The target is a DUF4468 domain-containing protein from Bacteroidota, and its sequence may be only one domain of the full protein: MKTIVIIFTFMMAGILNIKAQTEEESVKKIREMYSQVNSNLSNYELTVREIMGESTEGSIFEGFVSDDYLVLLRCKFYGEMGNIVEEYYFDKGTLFFVFVSNTQYSAPIYDENTQALPAVENRYYFTAEGMIRWVNSEKIKVDNTSDEFKQKAAEIYTELERLRNLYYSEPTDNPVEEGE
The starting binder is a 69-residue minibinder: MTPEEIEAARRYIEALAERGVPERTLEKMRRDLEEAAAGRTFRRPPHIHLAILLAGVRHGGRVKVIVEN

Folding the sequences together gives this model.
């Protein structure tokens, strides 16, 4: 009976250590992939698409493609009092990183004296199995067992599906393309 | 924006014209560019067309632009 208790204790400790090492290895790989995407932006095919009906001052979706895979979807939403930039990073169709930047203005955008305040940033790390890390605007890791973490992960997948549908939707007018 | 970027942006607008971008879109890009060059970045209308233009100017690869009329 004491031997069984010791074995269970070591198994639980070993499982927790393996999970922690796997998370740190995944985050390290995600940072490397993020760096590769951003250092190669000029090598991707870029589609810049105006999207209507998302924000009062207009929205722009930027799709970066390599070998027919969307590598980065960057969505910019402009409003009267600020803007939001949402970046979704993919490795061969699998989401691996999300960056969200919210910038408030000191006055409405139509006030010629308005200024951008410091951005509020959030970073979200994913594997094929789901979200593994959230670093909030205070640069603090949100507890990945919390309801807040789980709810945020679900919200991100829902928003990404919605934005993809908008990005690939039919234009309302004839599209403008660079010449061939 | 530097003077070099402003000039590159003007050249890019002309390249877009040769590629068949509608004149109304080019006029919006020129307006937004001149407002930015004069330091009026947050003026109305929103600077969406400057953002489109700068994506093209700063991108070293192939760019496709899809705008709504």
């Amino acid at each position: 009976m004491k031997t069984i208790v010791i074995i269970f204790t070591f198994m639980m400790a070993g499982i927790l250590n393996i999970k922690a090492q796997t998370e740190e290895e995944s985050v390290k790989k995600i940072r490397e992939m993020y760096s590769q995407v951003n250092s190669n932006l000029s090598n991707y095919e870029l589609t810049v698409r105006e999207i209507m009906g998302e924000s009062t001052e207009g929205s722009i979706f930027e799709g970066f493609v390599s070998d027919d895979y969307l590598v980065l979807l960057r969505c910019k939403f402009y409003g009267e009092m600020g803007n939001i930039v949402e970046e979704y990073y993919f490795d061969k169709g699998t989401l691996f990183f999300v960056f969200v930047s919210n910038t408030q203005y000191s006055a409405p955008i139509y006030d010629e004296n308005t200024q951008a305040l410091p951005a509020v940033e959030n970073r979200y790390y994913f594997t094929a199995e789901g979200m593994i890390r959230w670093v909030n605007s205070e640069k603090i890791k949100v507890d990945n067992t919390s309801d807040e973490f789980k709810q945020k992960a679900a919200e991100i997948y829902t928003e990404l599906e919605r934005l993809r549908n908008l990005y690939y939707s039919e234009p309302t007018d004839n599209p403008v393309e660079e010449g061939e | 924006m530097t003077p070099e970027e402003i000039e590159a942006a003007r050249r890019y607008i002309e390249a877009l014209a040769e590629r068949g971008v509608p004149e109304r879109t080019l006029e919006k890009m020129r307006r937004d560019l001149e407002e930015a060059a004069a330091g009026r970045t947050f003026r109305r209308p929103p600077h969406i067309h400057l953002a489109i233009l700068l994506a093209g100017v700063r991108h070293g690869g192939r760019v496709k632009v899809i705008v709504e009329n």

The site on the target centers on a strand running from E45 to E50, with M52 just beyond it. Beside it lie G58, S59, I60, E62 and F64, also on strands. L41 and S42 sit at one border, a loop around I109 to A116 at another, and a C-terminal stretch from P171 to E178 at a third. The surface mixes greasy patches (L46, V48, I60, F64) with many acids (E45, E50, E62, E112, E177, E178).

The starting binder covered this site in two ways. Its third helix placed I48, I52 and A55 against V48, E50 and I60 of the target. Its only strand, with the loops on either side, ran along the target's L46 to E50 and shared backbone hydrogen bonds with it. Everything said here about structure and binding was computed by models; none of it was measured in a laboratory.

The first round made two substitutions near the binder's C-terminus, I66E+E68D. The double variant was predicted to engage the target less strongly than the starting design, which remained the current lead. I66, on the binder's strand, had rested on the target's R49, P171 and P175, while E68, in the loop after it, had touched M52 and hydrogen-bonded to T172. The variant's own contacts could not be placed reliably. A likely factor is that I66E put a charge where a greasy side chain had been, but the pair was not separated.

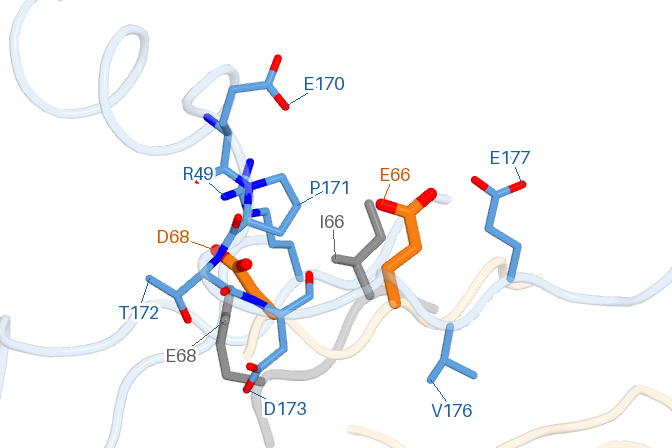
I66E and E68D laid onto the earlier design's pose, with the old side chains gray, the new ones orange and target residues including R49, P171, T172 and D173 blue. Here and below, any dashes link polar atoms that lie close in one sampled model; the text counts only contacts that most of the models share.

Next came P22H, in the loop between the binder's first two helices. It was this substitution's turn to be modelled, and binding was predicted to worsen. P22 had no steady contact with the target, and the model gave no dependable placement for H22. The contacts therefore don't explain the loss. The starting design stayed in the lead.

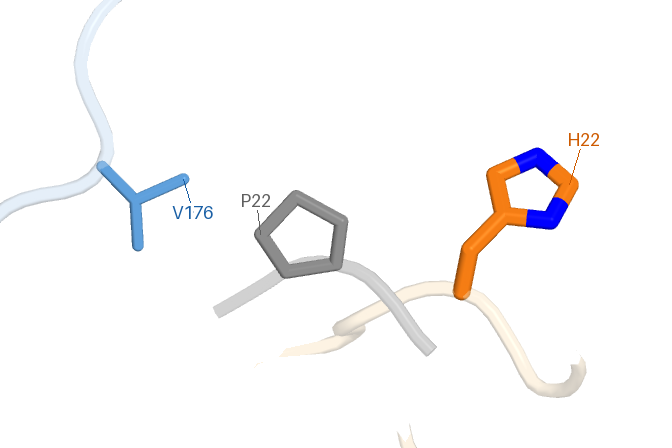
P22H laid onto the earlier design's pose, with the target's V176.

The third round combined V63Q+E68K. Relative to the current lead, the pair was predicted to be detrimental to binding. V63, on the binder's strand, had packed against the target's L46; E68 had its contacts with M52 and T172. Neither new side chain settled into a trustworthy position. Glutamine is polar and would probably suit greasy L46 less well than valine, though the loss can't be assigned to either substitution. Neither was kept.

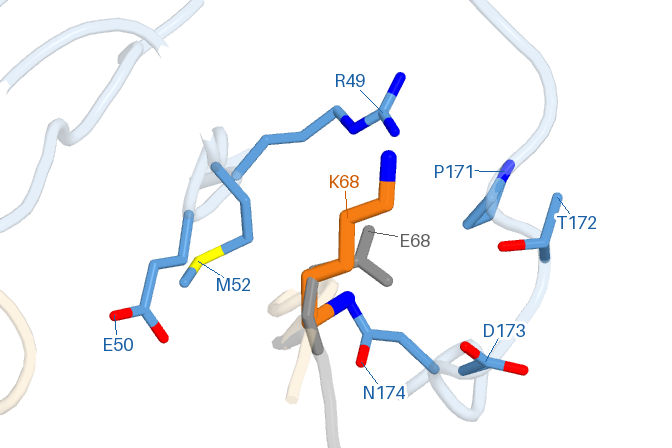
E68K in close-up, with target residues including E50, M52, T172 and D173.

N69I changed the binder's last residue. The variant was predicted to engage the target about as strongly as the current lead did. N69 had touched D173 and hydrogen-bonded to it through its backbone; I69 rested on N174 instead. Elsewhere, the binder's L16 gained a contact with E178, and the backbone hydrogen bond from E68 to E50 disappeared. These gains and losses may roughly cancel. N69 was retained.

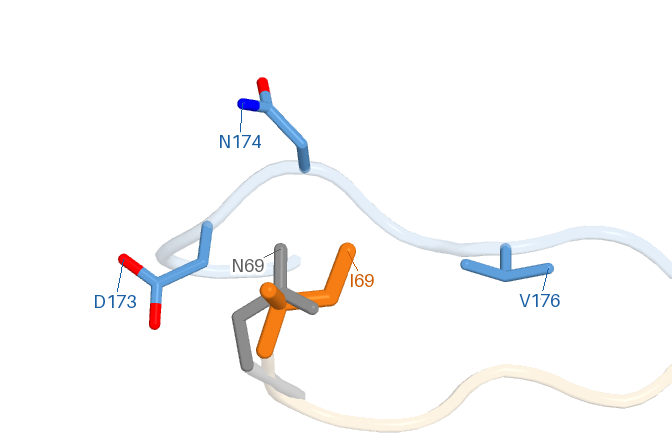
N69I in close-up, with the target's D173, N174 and V176.

The fifth round tested H59F alone, in the loop leading toward the binder's strand. The model's verdict was that binding would worsen. H59 had nestled among the target's S42, L46 and F64, and its side chain had hydrogen-bonded to the backbone of Y44. Phenylalanine is also aromatic but can't form that hydrogen bond, which probably accounts for at least part of the loss, although F59's own contacts were not resolved with confidence. H59 stayed.

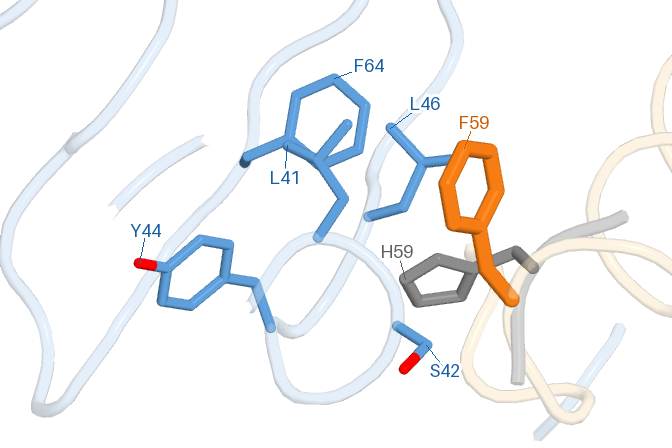
H59F in close-up, with the target's L41, S42, Y44, L46 and F64.

R44N+I52V followed, one substitution in the loop before the third helix and one within that helix. Together they were predicted to be detrimental relative to the current lead. R44 had only grazed I109 and Y110 on the target, whereas I52 had packed firmly against V48 and I60. Both replacements are smaller, so lost contact area is a reasonable guess, but the new contacts were too uncertain to check it. This round could not tell the two apart, and the lead did not change.

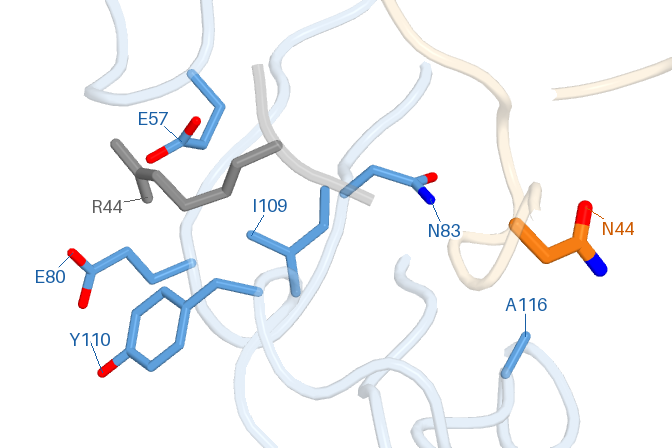
R44N laid onto the earlier design's pose, with target residues including E57, I109, Y110 and A116.

The next round introduced two acids, A55E+G60E. The variant was predicted to engage the target less strongly than the current lead did. A55, on the third helix, had packed against V48, and G60, in the following loop, had made only slight contact with S42. No reliable contacts emerged for either glutamate. The target's E62 lies close to position 55, so repulsion between like charges may have contributed, but the two substitutions were not tested separately. The starting design still led.

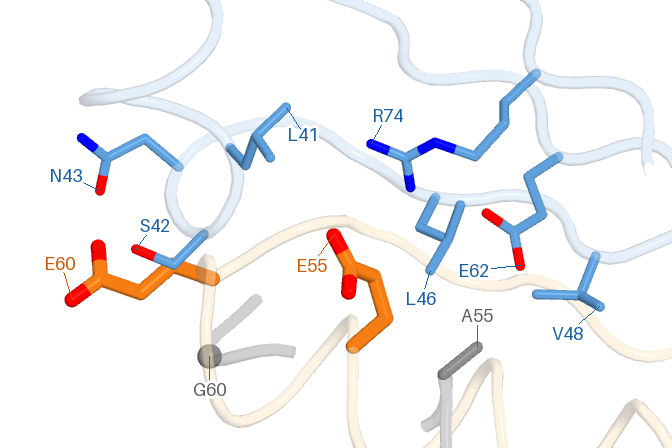
A55E and G60E laid onto the earlier design's pose, with target residues including S42, L46, V48 and E62.

D32R+A55S came next, the first substitution on the second helix and the second on the third. For this pair, binding was predicted to improve. Position 32 had no steady contact with the target before or after. At position 55, the alanine's packing on V48 gave way to a hydrogen bond from S55 to E62. A small polar side chain facing an acid plausibly helped, though D32R may have contributed in ways the contacts don't show. N69 also gained a contact with N174, while E68 lost its hydrogen bond to the backbone of T172. Both substitutions were carried forward, making a new lead.

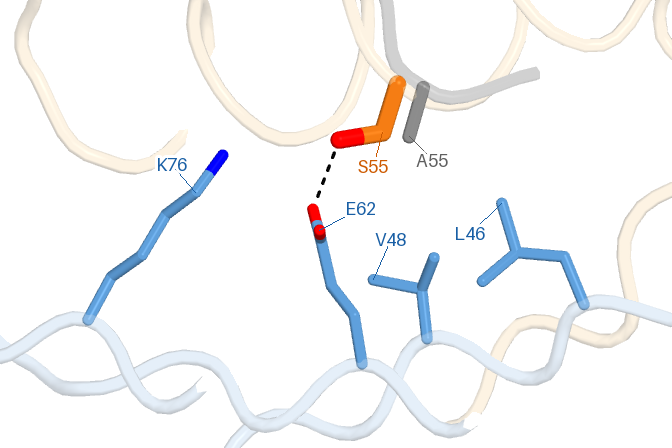
A55S in close-up, with the target's L46, V48, E62 and K76.

V67R was tried on that lead, in the loop just after the binder's strand. It was predicted to be strongly detrimental to binding. V67 had made only marginal contact with the target's E50 and N174, and R67 could not be positioned with any certainty. Arginine's charge is opposite to that of E50, so simple charge matching would have suggested a gain; the contacts don't explain such a large loss. V67 was kept.

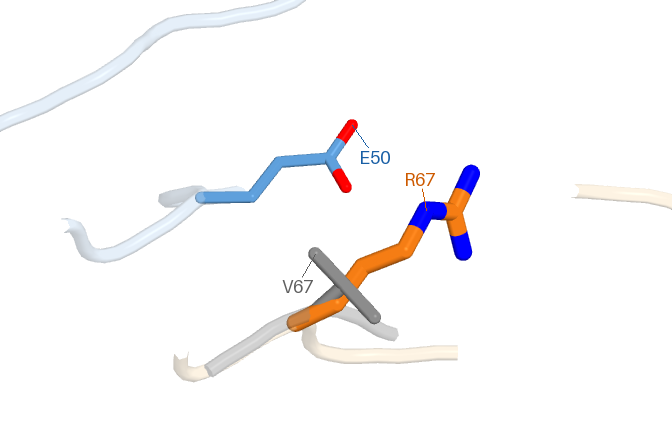
V67R in close-up, with the target's E50.

H47W altered the loop just ahead of the third helix. The variant was predicted to engage the target less strongly than the current lead did. H47 had packed against I109 on the target, and W47 gave no contacts that could be relied on. Tryptophan is considerably larger than histidine, and the space beside I109 may not accommodate it. The lead was unchanged.

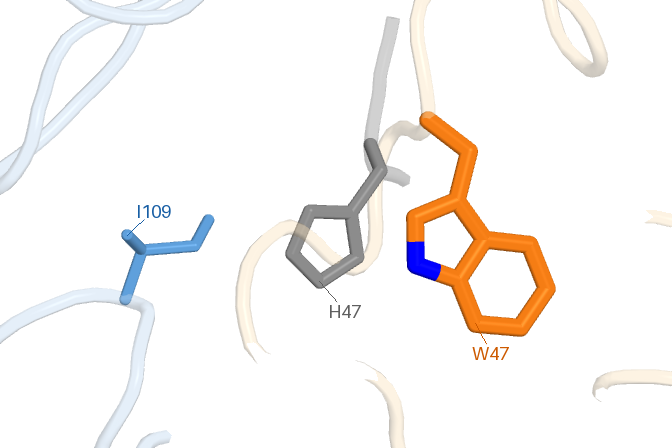
H47W in close-up, with the target's I109.

E68P returned to the loop near the binder's C-terminus. With this one substitution, binding was predicted to improve. E68 had touched the target's E50 and M52, with a backbone hydrogen bond to E50 and a side-chain one to T172. P68 kept the packing on E50 and M52 but gave up both hydrogen bonds. Removing a negative charge beside E50 probably outweighed them. Around it, H49 gained a hydrogen bond to E50, I52 a contact with E50 and R62 a contact with E45, while N69 lost its contact with N174. E68P joined the lead.

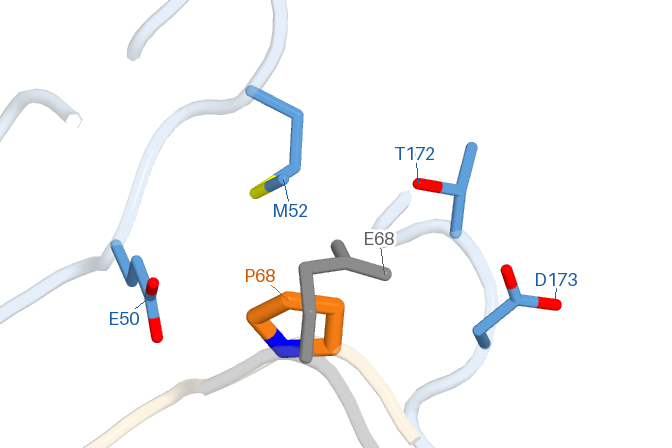
E68P in close-up, with the target's E50, M52, T172 and D173.

K64R swapped one positively charged residue for another on the binder's strand. Relative to the current lead, it was predicted to be detrimental to binding. K64 shared backbone hydrogen bonds with the target's L46 and V48, touched T47 and formed a salt bridge with E177, and R64 reproduced all of these. The only recorded loss was I52's contact with E50, too little to explain the result firmly. K64 stayed.

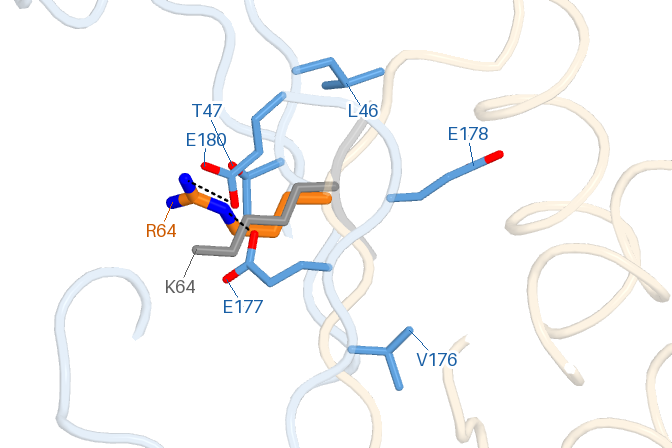
K64R in close-up, with target residues including L46, T47, E177 and E178.

I52V was then tested by itself on the third helix. The variant was predicted to engage the target far less strongly than the current lead did. I52 had packed on E50 and I60; V52 still reached I60 but no longer E50, and nearby H49 lost its hydrogen bond to E50. Valine is smaller by one carbon, and the shorter reach is a likely reason for the lost contact. I52 was retained.

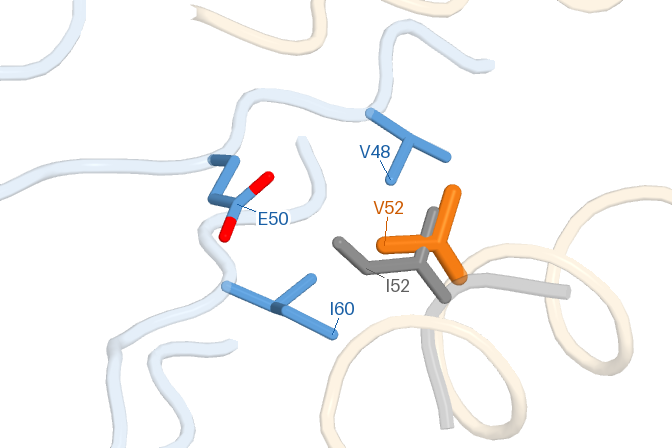
I52V in close-up, with the target's V48, E50 and I60.

H59F+P68V paired a substitution seen earlier with a new one at position 68. Binding was predicted to worsen greatly. H59 was still lodged among S42, L46 and F64 and hydrogen-bonded to the backbone of Y44, and P68 was resting on E50 and M52. Neither replacement had a dependable set of contacts. H59F had already looked unfavorable alone, again consistent with a lost hydrogen bond, but the share due to P68V is unknown. Both original residues were kept.

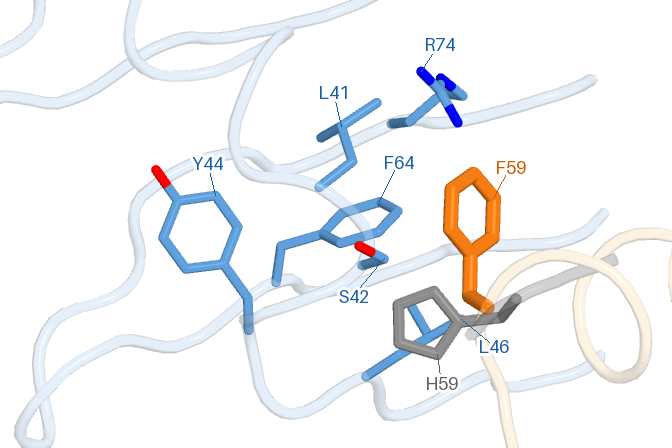
H59F in close-up, with target residues including S42, Y44, L46 and F64.

Y12F+I66V combined a change on the first helix with one on the binder's strand. Relative to the current lead, the pair was predicted to be beneficial for binding. Position 12 had no steady contact with the target in either version. V66 kept the backbone hydrogen bonds with V48 and E50 and the packing on R49 and P171, but lost I66's contact with T47; I52 also lost its contact with E50. With fewer contacts overall, the interface doesn't explain the gain, nor can it be credited to one substitution. Both were carried forward.

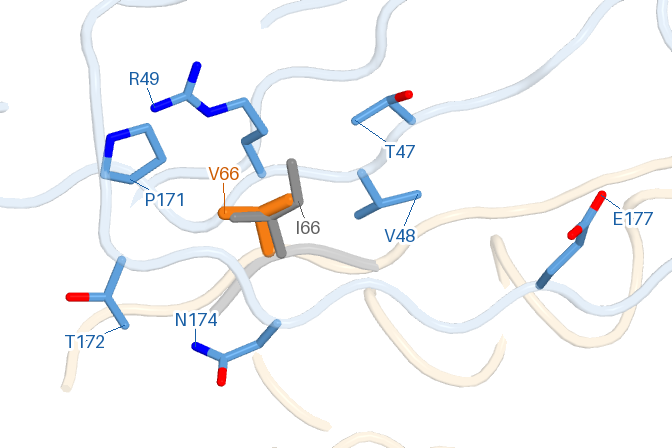
I66V in close-up, with target residues including T47, V48, R49 and P171.

K64R was repeated on this newer lead. This time the variant was predicted to engage the target about as strongly as the lead did. Lysine and arginine alike shared backbone hydrogen bonds with L46 and V48 and packed on T47. The matching contacts and equal charge fit a neutral result, and they suggest that the earlier penalty depended on the surrounding design. K64 remained.

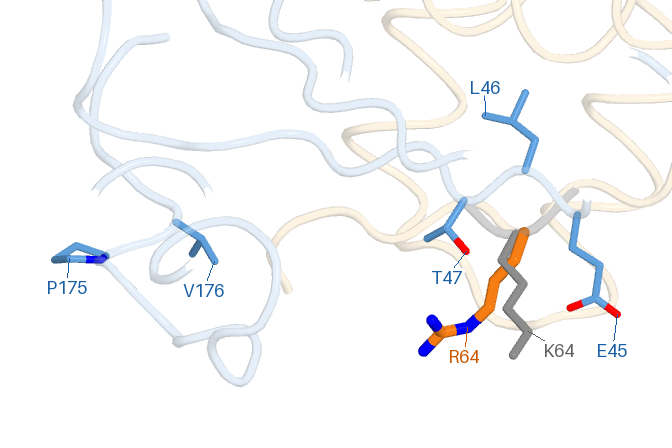
K64R in close-up, with the target's E45, L46, T47, P175 and V176.

H47Y+V63R changed the loop before the third helix and the binder's strand together. Binding was predicted to worsen greatly. H47 had packed on I109 and V63 on L46, and neither Y47 nor R63 could be placed with confidence. Arginine is charged and probably a poor partner for greasy L46, though H47Y may have added to the damage. Neither was adopted.

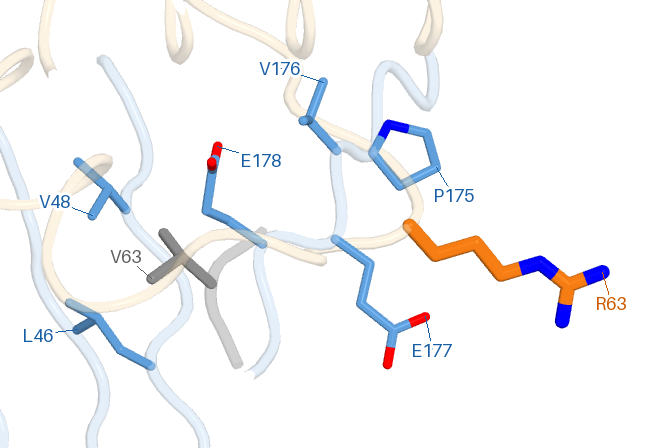
V63R laid onto the earlier design's pose, with target residues including L46, V48, E177 and E178.

That left the lead from the Y12F+I66V round as the overall best. It differs from the start by Y12F, D32R, A55S, I66V and E68P, and is predicted to bind far better: MTPEEIEAARRFIEALAERGVPERTLEKMRRRLEEAAAGRTFRRPPHIHLAILLSGVRHGGRVKVVVPN

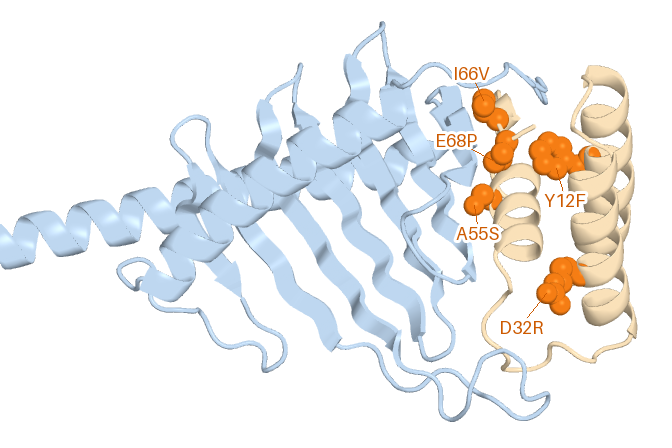
The whole final complex, with the target in pale blue, the binder in pale orange and the side chains that differ from the start as orange spheres.

What the predictions favor is a binder that lines the target's L46 to E50 strand with its own strand and sets a helix beside it. On the helix, position 52 calls for isoleucine; even valine was costly when tested alone. Position 55 appears to want something small, with serine able to hydrogen-bond to E62, while the glutamate tried there came with a second acid and fared poorly.

On the strand and its flanking loops, H59 is best left as histidine, which offers both an aromatic ring and a hydrogen bond to the backbone of Y44. V63 should probably stay greasy against L46, since glutamine and arginine both accompanied losses, each alongside another change. Position 64 accepts lysine, with arginine equal or worse depending on the background. Position 66 seems to suit a greasy side chain, and valine was part of a successful pair. At position 68, proline is the only replacement that was favored, and it was tested alone. H47, near I109, is better not enlarged to tryptophan.

The main things to avoid are charges over the greasy patches and extra acids near E50 and E62. The target's many acids don't make every added positive charge welcome, however: V67R was strongly disfavored. Finally, Y12F and D32R touch nothing on the target, so their part in the predicted gains remains open.